Start with Ser41 on the target, a carrier domain-containing protein: in carrier domains, the serine of an Asp-Ser-Leu motif like this one typically holds the phosphopantetheine arm. What kind of surface surrounds it? Helices offer greasy side chains such as Leu42, Leu44, Val45 and Val48, alongside the positive Arg46 and Arg53. Further along come the acidic residues Asp60, Asp61 and Asp63, then Phe64 and Pro66.

Target sequence: MTSTDLAAEIHEYIVATFLDGEDGEDLTHDYDLIASGVIDSLGLVRMVSHIGRLYELPVDDLDFGPDDFRSIAAITAFIGANSRALAA

The binder is a nanobody, numbered straight along the chain shown rather than by an antibody scheme.

Starting binder sequence: QVQLVESGGGLVQAGGSLRLSCVVSGSISSNSIMGWYRQAPGKQRELVAAILGKSATYYVDSVKGRFTISKDNAKKTVYLQMNSLKPEDTADYFCNLQDLLPPGSNVWGQGTQVTVSS

The predicted pose of the binder on its target:
Amino acid sequence: MTSTDLAAEIHEYIVATFLDGEDGEDLTHDYDLIASGVIDSLGLVRMVSHIGRLYELPVDDLDFGPDDFRSIAAITAFIGANSRALAA
Amino acid sequence: QVQLVESGGGLVQAGGSLRLSCVVSGSISSNSIMGWYRQAPGKQRELVAAILGKSATYYVDSVKGRFTISKDNAKKTVYLQMNSLKPEDTADYFCNLQDLLPPGSNVWGQGTQVTVSS
């Protein structure tokens, strides 16, 4: 899976989960999801649960903070660096 | 086969403090999220605090600055230190463990009641 394919998956997840399926074509990969209020504290817990399960992230062993989830680009890079499911 | 046992609830005056404990029995995967939730009578269960990853913590706005979540991995225990308690903090408090490994599981304790009198 390429980083472009992963970013598209994350984009779809953000649109479906945090934008209620609204058209997200204006959502750029550098858009600040936290400052904009798209993702709040509950949203971060929900997102980490989703991506941790789907991409098999070793969450207990990772040192991360809100900056790792601030944008689609950041989320994509975080998953790519830490996913056991995408190792290849 | 993971079980969560909460303790430390009780009756306390407004402005007081309580420390809740959640002891995990059984095996915890290296891929889990732990947190505290609460439910007041007639209301939905709501997030209070969570620990994500090694040390990242998150709080609902209504408790920020007053409550502190922490964990002790050696004792397999998660704590919620509650300071400056208000009557609106009155609720059943539940520990939660989300095991993210397939098949993912969501384990709840039986709860511990916190009652804050004015």
């Amino acid at each position: 899976m390429t980083s472009t394919d992963l970013a598209a998956e994350i984009h779809e997840y953000i649109v479906a989960t945090f934008l209620d399926g609204e058209d997200g074509e204006d959502l750029t990969h550098d858009y600040d999801l936290i400052a904009s209020g798209v993702i709040d504290s509950l949203g971060l817990v929900r997102m980490v649960s989703h991506i941790g399960r789907l991409y098999e992230l070793p969450v207990d062993d990772l040192d991360f903070g809100p900056d790792d989830f601030r944008s689609i680009a950041a989320i994509t890079a975080f998953i790519g660096a830490n996913s056991r499911a995408l190792a290849a | 086969q993971v079980q969560l046992v909460e303790s430390g609830g009780g009756l306390v005056q407004a402005g007081g403090s309580l420390r809740l404990s959640c002891v995990v029995s059984g095996s915890i995967s290296s891929n889990s999220i732990m947190g505290w939730y609460r439910q007041a009578p007639g209301k939905q269960r709501e997030l209070v605090a969570a620990i994500l990853g090694k040390s990242a913590t998150y709080y609902v706005d209504s408790v920020k600055g007053r409550f502190t979540i922490s964990k002790d991995n050696a004792k397999k225990t998660v704590y919620l230190q509650m300071n400056s308690l208000k009557p609106e903090d009155t609720a059943d408090y539940f520990c939660n463990l989300q095991d993210l490994l397939p098949p993912g599981s969501n384990v709840w304790g039986q709860g511990t009641q916190v009652t804050v009198s004015s």

Its CDR1 and CDR2 loops lie over much of this surface, and CDR3 reaches Ser49 and Val59. At each step we ask what a change does to the current best design, the baseline. Structures and outcomes alike are computed, not measured: each effect comes from comparing how a structure prediction model rates the interface with and without the change.

Would you expect serine 30 to proline, in CDR1, to destabilise the binder–target complex?

Prediction: Yes, the complex is likely destabilised, and the starting design stays the baseline. The binder's Ser30 only grazes the target's Asp60. With Pro30 the model settles on no dependable pose, so there are no new contacts to read. Proline's rigidity may suit this loop poorly.

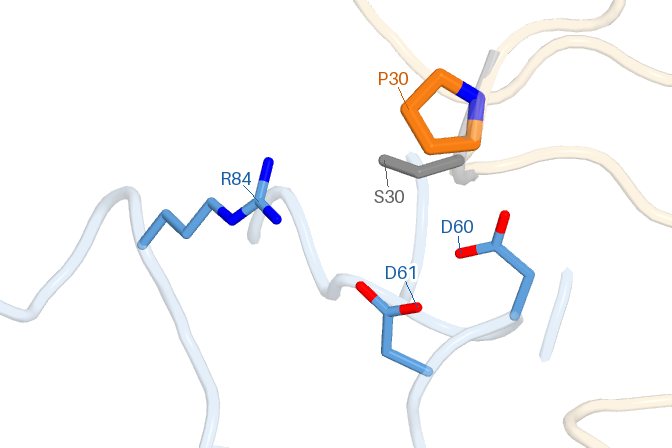
Binder serine 30 to proline, near target residues Asp60, Asp61 and Arg84, with the old side chain gray, the new one orange and the target blue. The close-ups each come from a single predicted structure, whose polar contacts are dashed; the description keeps to bonds found in a majority of the models.

Would ordering leucine 52 to histidine together with tyrosine 58 to proline, both in CDR2, give me a better binder than I have now?

Prediction: No, a worse binder; the baseline stands. Leu52 packs against the target's Val45, Val48 and Phe64, while Tyr58 rests on Leu44. The double variant gives no trustworthy pose. Both changes remove greasy surface from a greasy area, which may be the trouble, but they can't be judged separately.

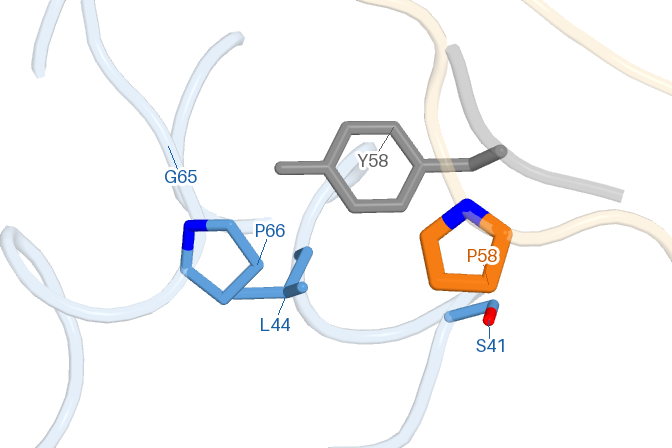
Binder tyrosine 58 to proline, laid onto the earlier design's pose near target residues Ser41, Leu44, Gly65 and Pro66.

Up, down, or flat: how does glutamine 98 to glutamate, in CDR3, affect binding?

Prediction: Up, by a large margin, and Glu98 joins the baseline. Gln98 hydrogen-bonds to the target's Ser49; Glu98 forms a salt bridge with Arg46 instead. Negative facing positive is the likely benefit. The pose also shifts: Asn31 trades a side-chain hydrogen bond to the backbone of Val59 for one from its own backbone to Ser49, so the charge may not be the whole story.

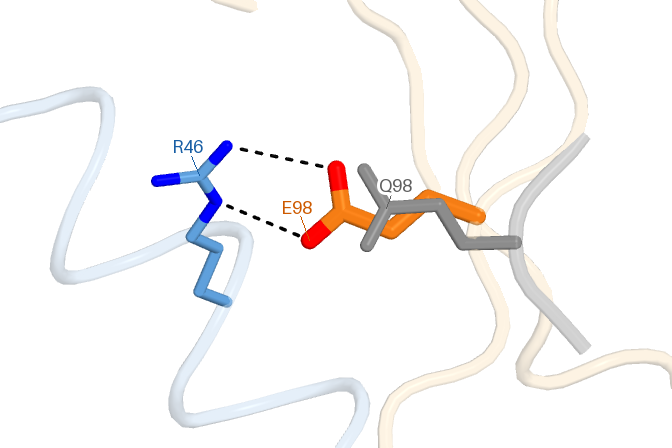
Binder glutamine 98 to glutamate beside target residue Arg46, with the old binder laid onto the new pose.

Let's be frank: is glycine 53 to proline, in CDR2, bad news for binding?

Prediction: Yes, binding suffers badly, and the baseline keeps its glycine. Gly53 makes only light contact with the target's Val59 and Asp60, so little is at stake in direct contact. But with Pro53 the model can't place the binder reliably. Perhaps the loop needs glycine's flexibility here.

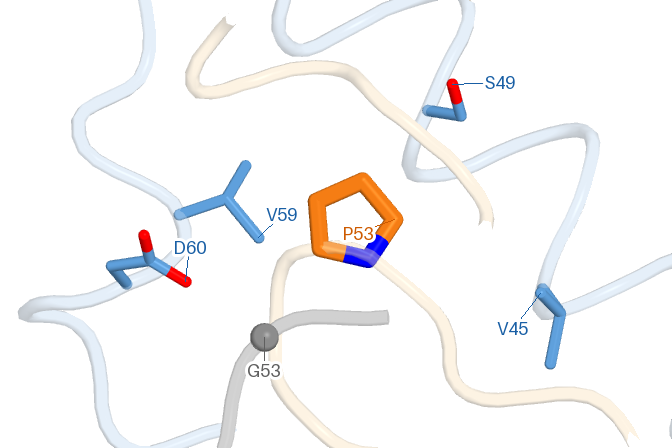
Binder glycine 53 to proline, laid onto the earlier design's pose near target residues Val45, Ser49, Val59 and Asp60.

Would you expect lysine 54 to glycine, next door in CDR2, to destabilise the complex?

Prediction: Yes, the complex is likely destabilised, and strongly; Lys54 stays. It packs against the target's Asp60 and Asp61 and forms a salt bridge with Asp63. Gly54 has no side chain to do either, and no reliable pose emerges. Losing a positive charge opposite three acids is a plausible reason.

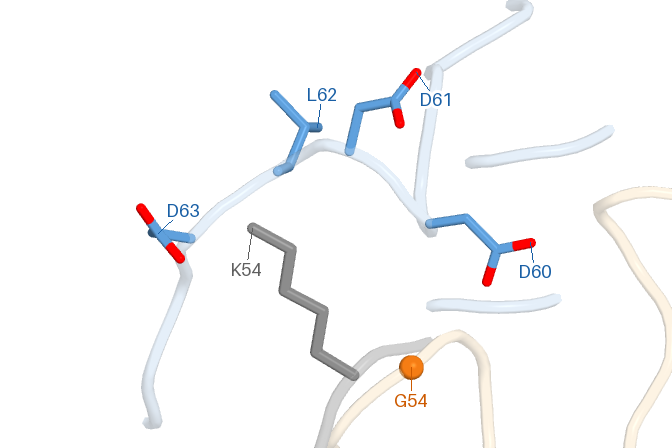
Binder lysine 54 to glycine, laid onto the earlier design's pose near target residues Asp60, Asp61, Leu62 and Asp63.

Would ordering serine 30 to phenylalanine, back in CDR1, give me a better binder?

Prediction: No, a worse binder, so Ser30 stays in the baseline. In the current pose, Ser30 packs against the target's Asp60. Phe30, though larger, makes only glancing contact with Pro58 and Asp60, and neighbouring Asn31 loses its packing on Arg53. A bulky, greasy ring probably gains little beside a charged aspartate.

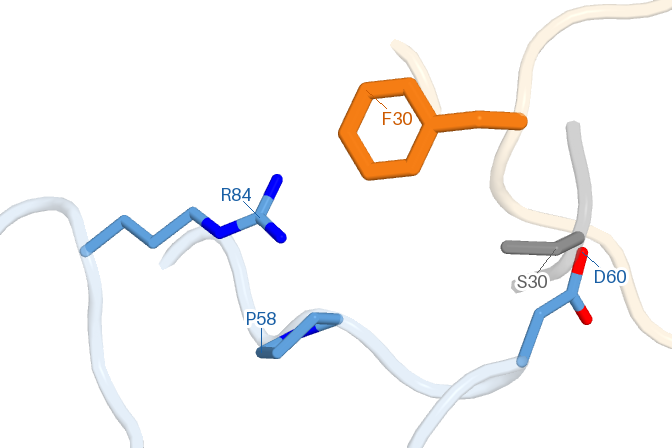
Binder serine 30 to phenylalanine near target residues Pro58, Asp60 and Arg84, with the old binder laid onto the new pose.

Up, down, or flat: how does leucine 101 to phenylalanine, in CDR3, affect binding?

Prediction: Flat. The baseline keeps Leu101. Leucine and phenylalanine both pack on the target's Arg53, and no other contact changes. One greasy side chain seems to serve about as well as the other here.

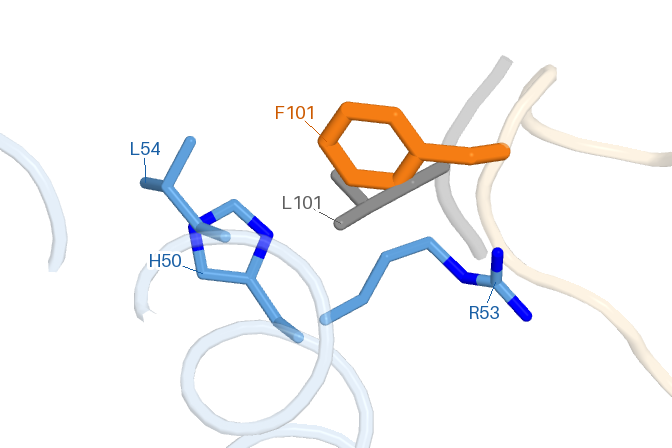
Binder leucine 101 to phenylalanine near target residues His50, Arg53 and Leu54.

Is asparagine 31 to threonine, in CDR1, made together with leucine 100 to tyrosine, in CDR3, bad news for binding?

Prediction: No, good news: binding rises, and both changes enter the baseline. Yet Thr31 repeats what Asn31 does, with a backbone hydrogen bond to the target's Ser49 and packing on Gly52 and Arg53. Tyr100 gives up Leu100's light touches on Arg46, Ser49 and His50 and holds no steady contact. The contacts don't explain the gain, and nothing here says which change earns it.

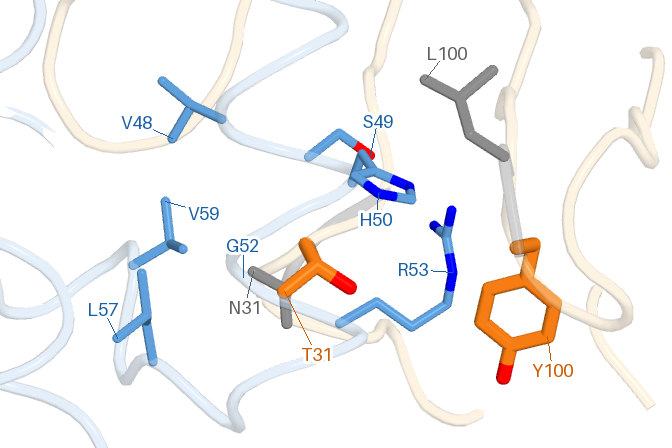
Binder asparagine 31 to threonine and leucine 100 to tyrosine near target residues Val48, Ser49, His50, Gly52, Arg53, Leu57 and Val59.

Would you expect leucine 52 to tyrosine, in CDR2, to destabilise the complex?

Prediction: Yes, the complex is likely destabilised, and by a lot; Leu52 stays. Leu52 packs on the target's Val45, Val48, Ser49 and Val59. Tyr52 keeps all but Val45. Elsewhere, Ser30 loses Asp60 and Thr31 loses Gly52, while Lys54 gains a backbone-to-backbone hydrogen bond with Val59. Tyrosine is probably too large, or too polar, for leucine's place.

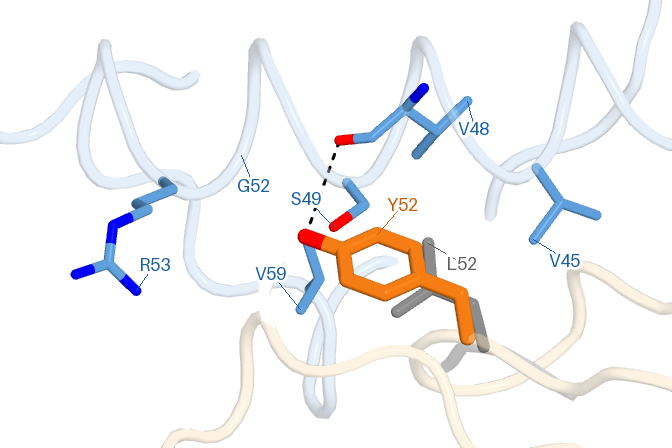
Binder leucine 52 to tyrosine near target residues Val45, Val48, Ser49, Gly52, Arg53 and Val59.

Would ordering alanine 56 to leucine, also in CDR2, give me a better binder?

Prediction: Yes, a better binder, and Leu56 joins the baseline. Ala56 reaches only the target's Phe64. Leu56 packs on Phe64 plus Leu44, Val45, Val48 and Pro66. The likely reason is simple: a larger greasy side chain covers more of a greasy surface.

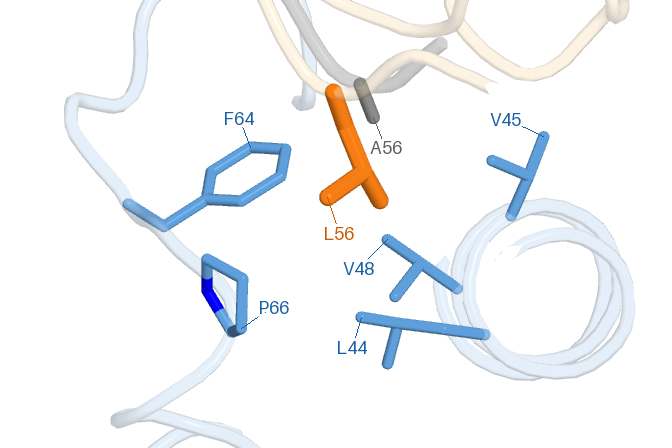
Binder alanine 56 to leucine near target residues Leu44, Val45, Val48, Phe64 and Pro66.

Up, down, or flat: how does aspartate 99 to serine, in CDR3, affect binding?

Prediction: Flat, so the baseline keeps Asp99. Surprised? Asp99 hydrogen-bonds to the target's Ser49 and forms a salt bridge with Arg53; Ser99 holds neither. Pro103 also leaves Arg53, though Tyr100 now packs there. That replacement may soften the loss, but the contacts don't settle why the net effect is so small.

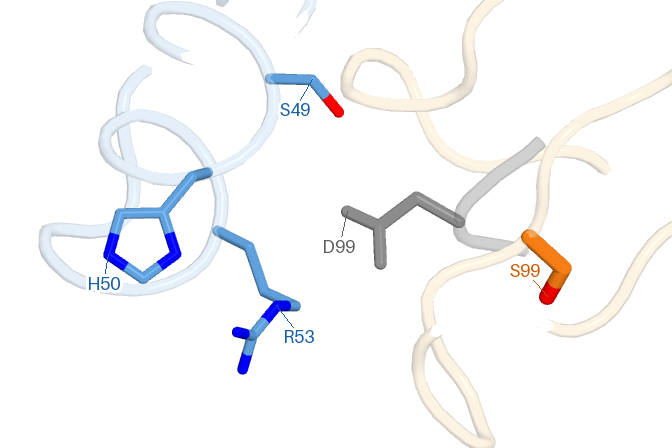
Binder aspartate 99 to serine near target residues Ser49, His50 and Arg53.

Is threonine 31 to isoleucine with isoleucine 33 to threonine, both in CDR1, bad news for binding?

Prediction: Yes, binding suffers, and neither change is kept. Ile31 loses Thr31's backbone hydrogen bond to the target's Ser49 and its packing on Gly52 and Arg53, leaving a faint touch on Val59. Thr33 hydrogen-bonds to Ser49 but gives up Ile33's packing on Val45, Arg46 and Ser49. Leu52 loses Val45 and Val59, and Glu98 its salt bridge with Arg46. Less greasy cover at position 33 may contribute, but the pair can't be untangled.

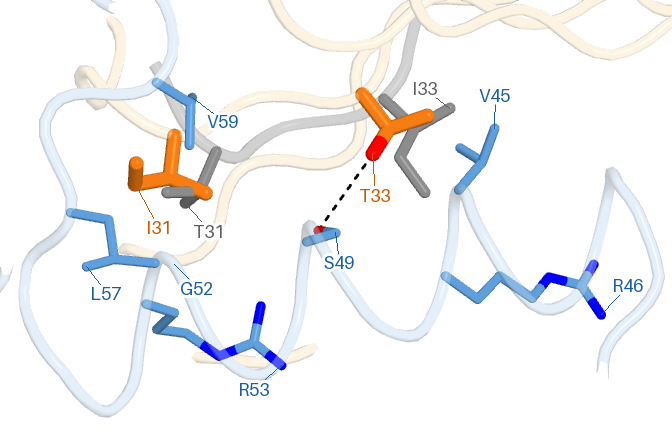
Binder threonine 31 to isoleucine and isoleucine 33 to threonine near target residues Val45, Arg46, Ser49, Gly52, Arg53, Leu57 and Val59.

Would you expect leucine 101 to aspartate with proline 102 to leucine, both in CDR3, to destabilise the complex?

Prediction: No, complex stability likely stays the same, and the baseline is unchanged. Neither original residue has a steady target contact. Asp101 brushes His50 and Arg53, and Leu102 packs on Arg53. Tyr100 gains packing on Arg46 and a backbone hydrogen bond to Ser49, and Thr31 packs on Ser49; against that, Glu98 loses its salt bridge with Arg46 and Pro103 leaves Arg53. Gains and losses may roughly cancel.

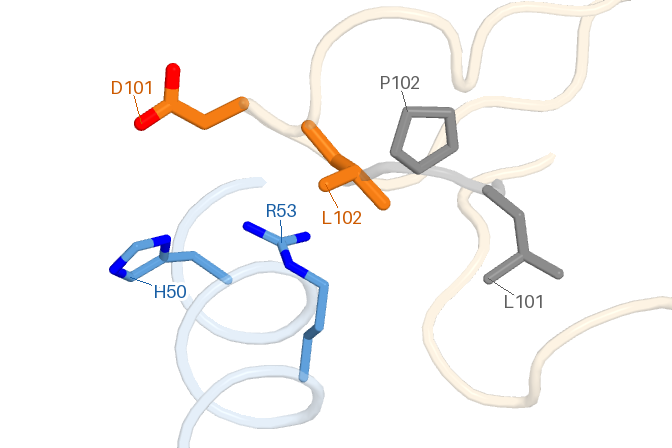
Binder leucine 101 to aspartate and proline 102 to leucine near target residues His50 and Arg53, with the old binder laid onto the new pose.

Would ordering serine 105 to glycine, late in CDR3, give me a better binder?

Prediction: No, an equivalent binder; Ser105 remains. Neither residue holds a steady contact with the target, so a small effect is unsurprising. The one recorded loss is Pro103's packing on Arg53.

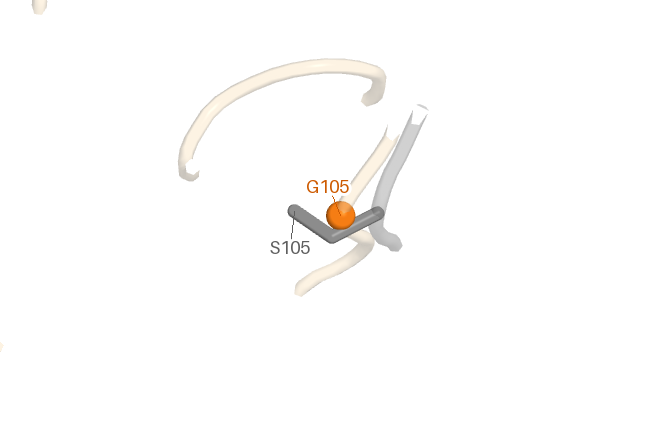
Binder serine 105 to glycine, with no target residue close enough to be drawn.

Up, down, or flat: how does leucine 56 to tyrosine, in CDR2, affect binding?

Prediction: Down, and far down, so Leu56 stays. Tyr56 still packs on the target's Leu44, Val45, Phe64 and Pro66; it adds Gly65 and loses Val48. Lys54 even gains Asp60. The contact list doesn't account for so large a drop, though tyrosine's extra bulk and polar hydroxyl may fit this greasy spot poorly.

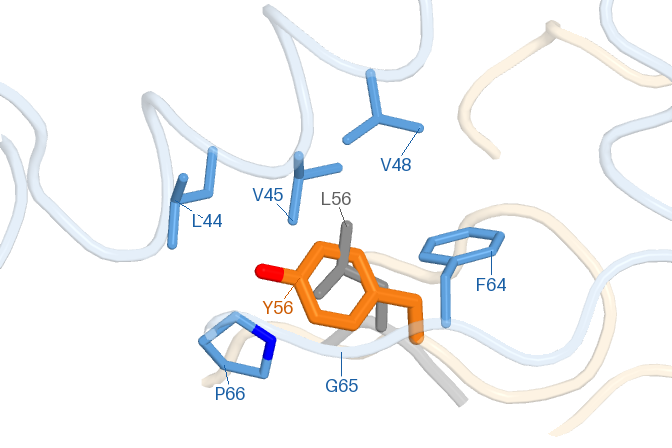
Binder leucine 56 to tyrosine near target residues Leu44, Val45, Val48, Phe64, Gly65 and Pro66.

Is isoleucine 33 to methionine, in CDR1, with tyrosine 58 to tryptophan, in CDR2, bad news for binding?

Prediction: Yes, binding suffers, and the baseline holds. Met33 keeps the target's Val45 and Arg46 but loses Ser49. Trp58 keeps Tyr58's packing on Ser41 and Leu42 and adds a hydrogen bond to Ser41. Meanwhile Leu56 loses Leu44 and Pro66, and Lys54 gains Asp60. Leu56's poorer packing may matter, but the result belongs to the pair.

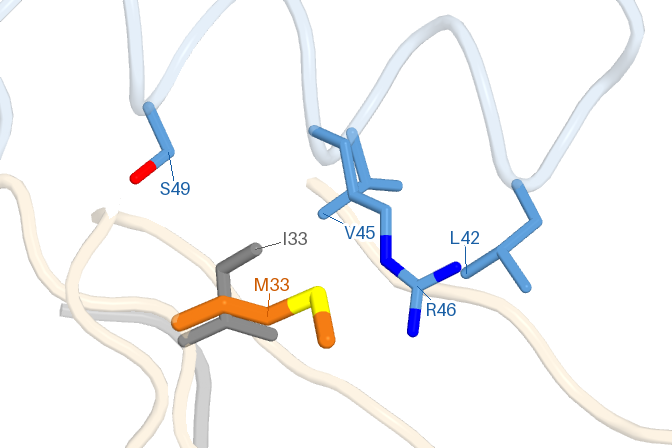
Binder isoleucine 33 to methionine near target residues Leu42, Val45, Arg46 and Ser49.

So the overall best is the baseline we now hold: the starting design with glutamate 98, threonine 31, tyrosine 100 and leucine 56. It is predicted to be far better than the start.

Final binder sequence: QVQLVESGGGLVQAGGSLRLSCVVSGSISSTSIMGWYRQAPGKQRELVAAILGKSLTYYVDSVKGRFTISKDNAKKTVYLQMNSLKPEDTADYFCNLEDYLPPGSNVWGQGTQVTVSS

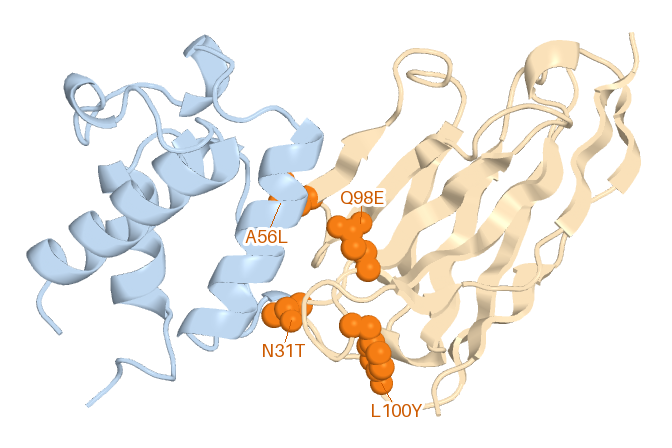
The whole final complex, with the target pale blue, the binder pale orange and the side chains that differ from the start shown as orange spheres.

What does this target want from a binder? The predictions favor leucine at binder positions 52 and 56, over the greasy patch of Leu44, Val45, Val48 and Phe64; alanine 56 covers less, and tyrosine is strongly disfavored at both. They favor lysine at 54, facing Asp61 and Asp63, and glutamate at 98, facing Arg46, though one flat result without that salt bridge urges some caution.

They also favor small serine at 30, near Asp60, and glycine at 53; avoid proline at either, and phenylalanine at 30. Isoleucine 33 and tyrosine 58 look worth keeping, but their replacements were only tried in pairs. Threonine 31 and tyrosine 100 improved the design together, so their separate worth is open. Positions 99, 101, 102 and 105 look more forgiving, at least for the changes tried.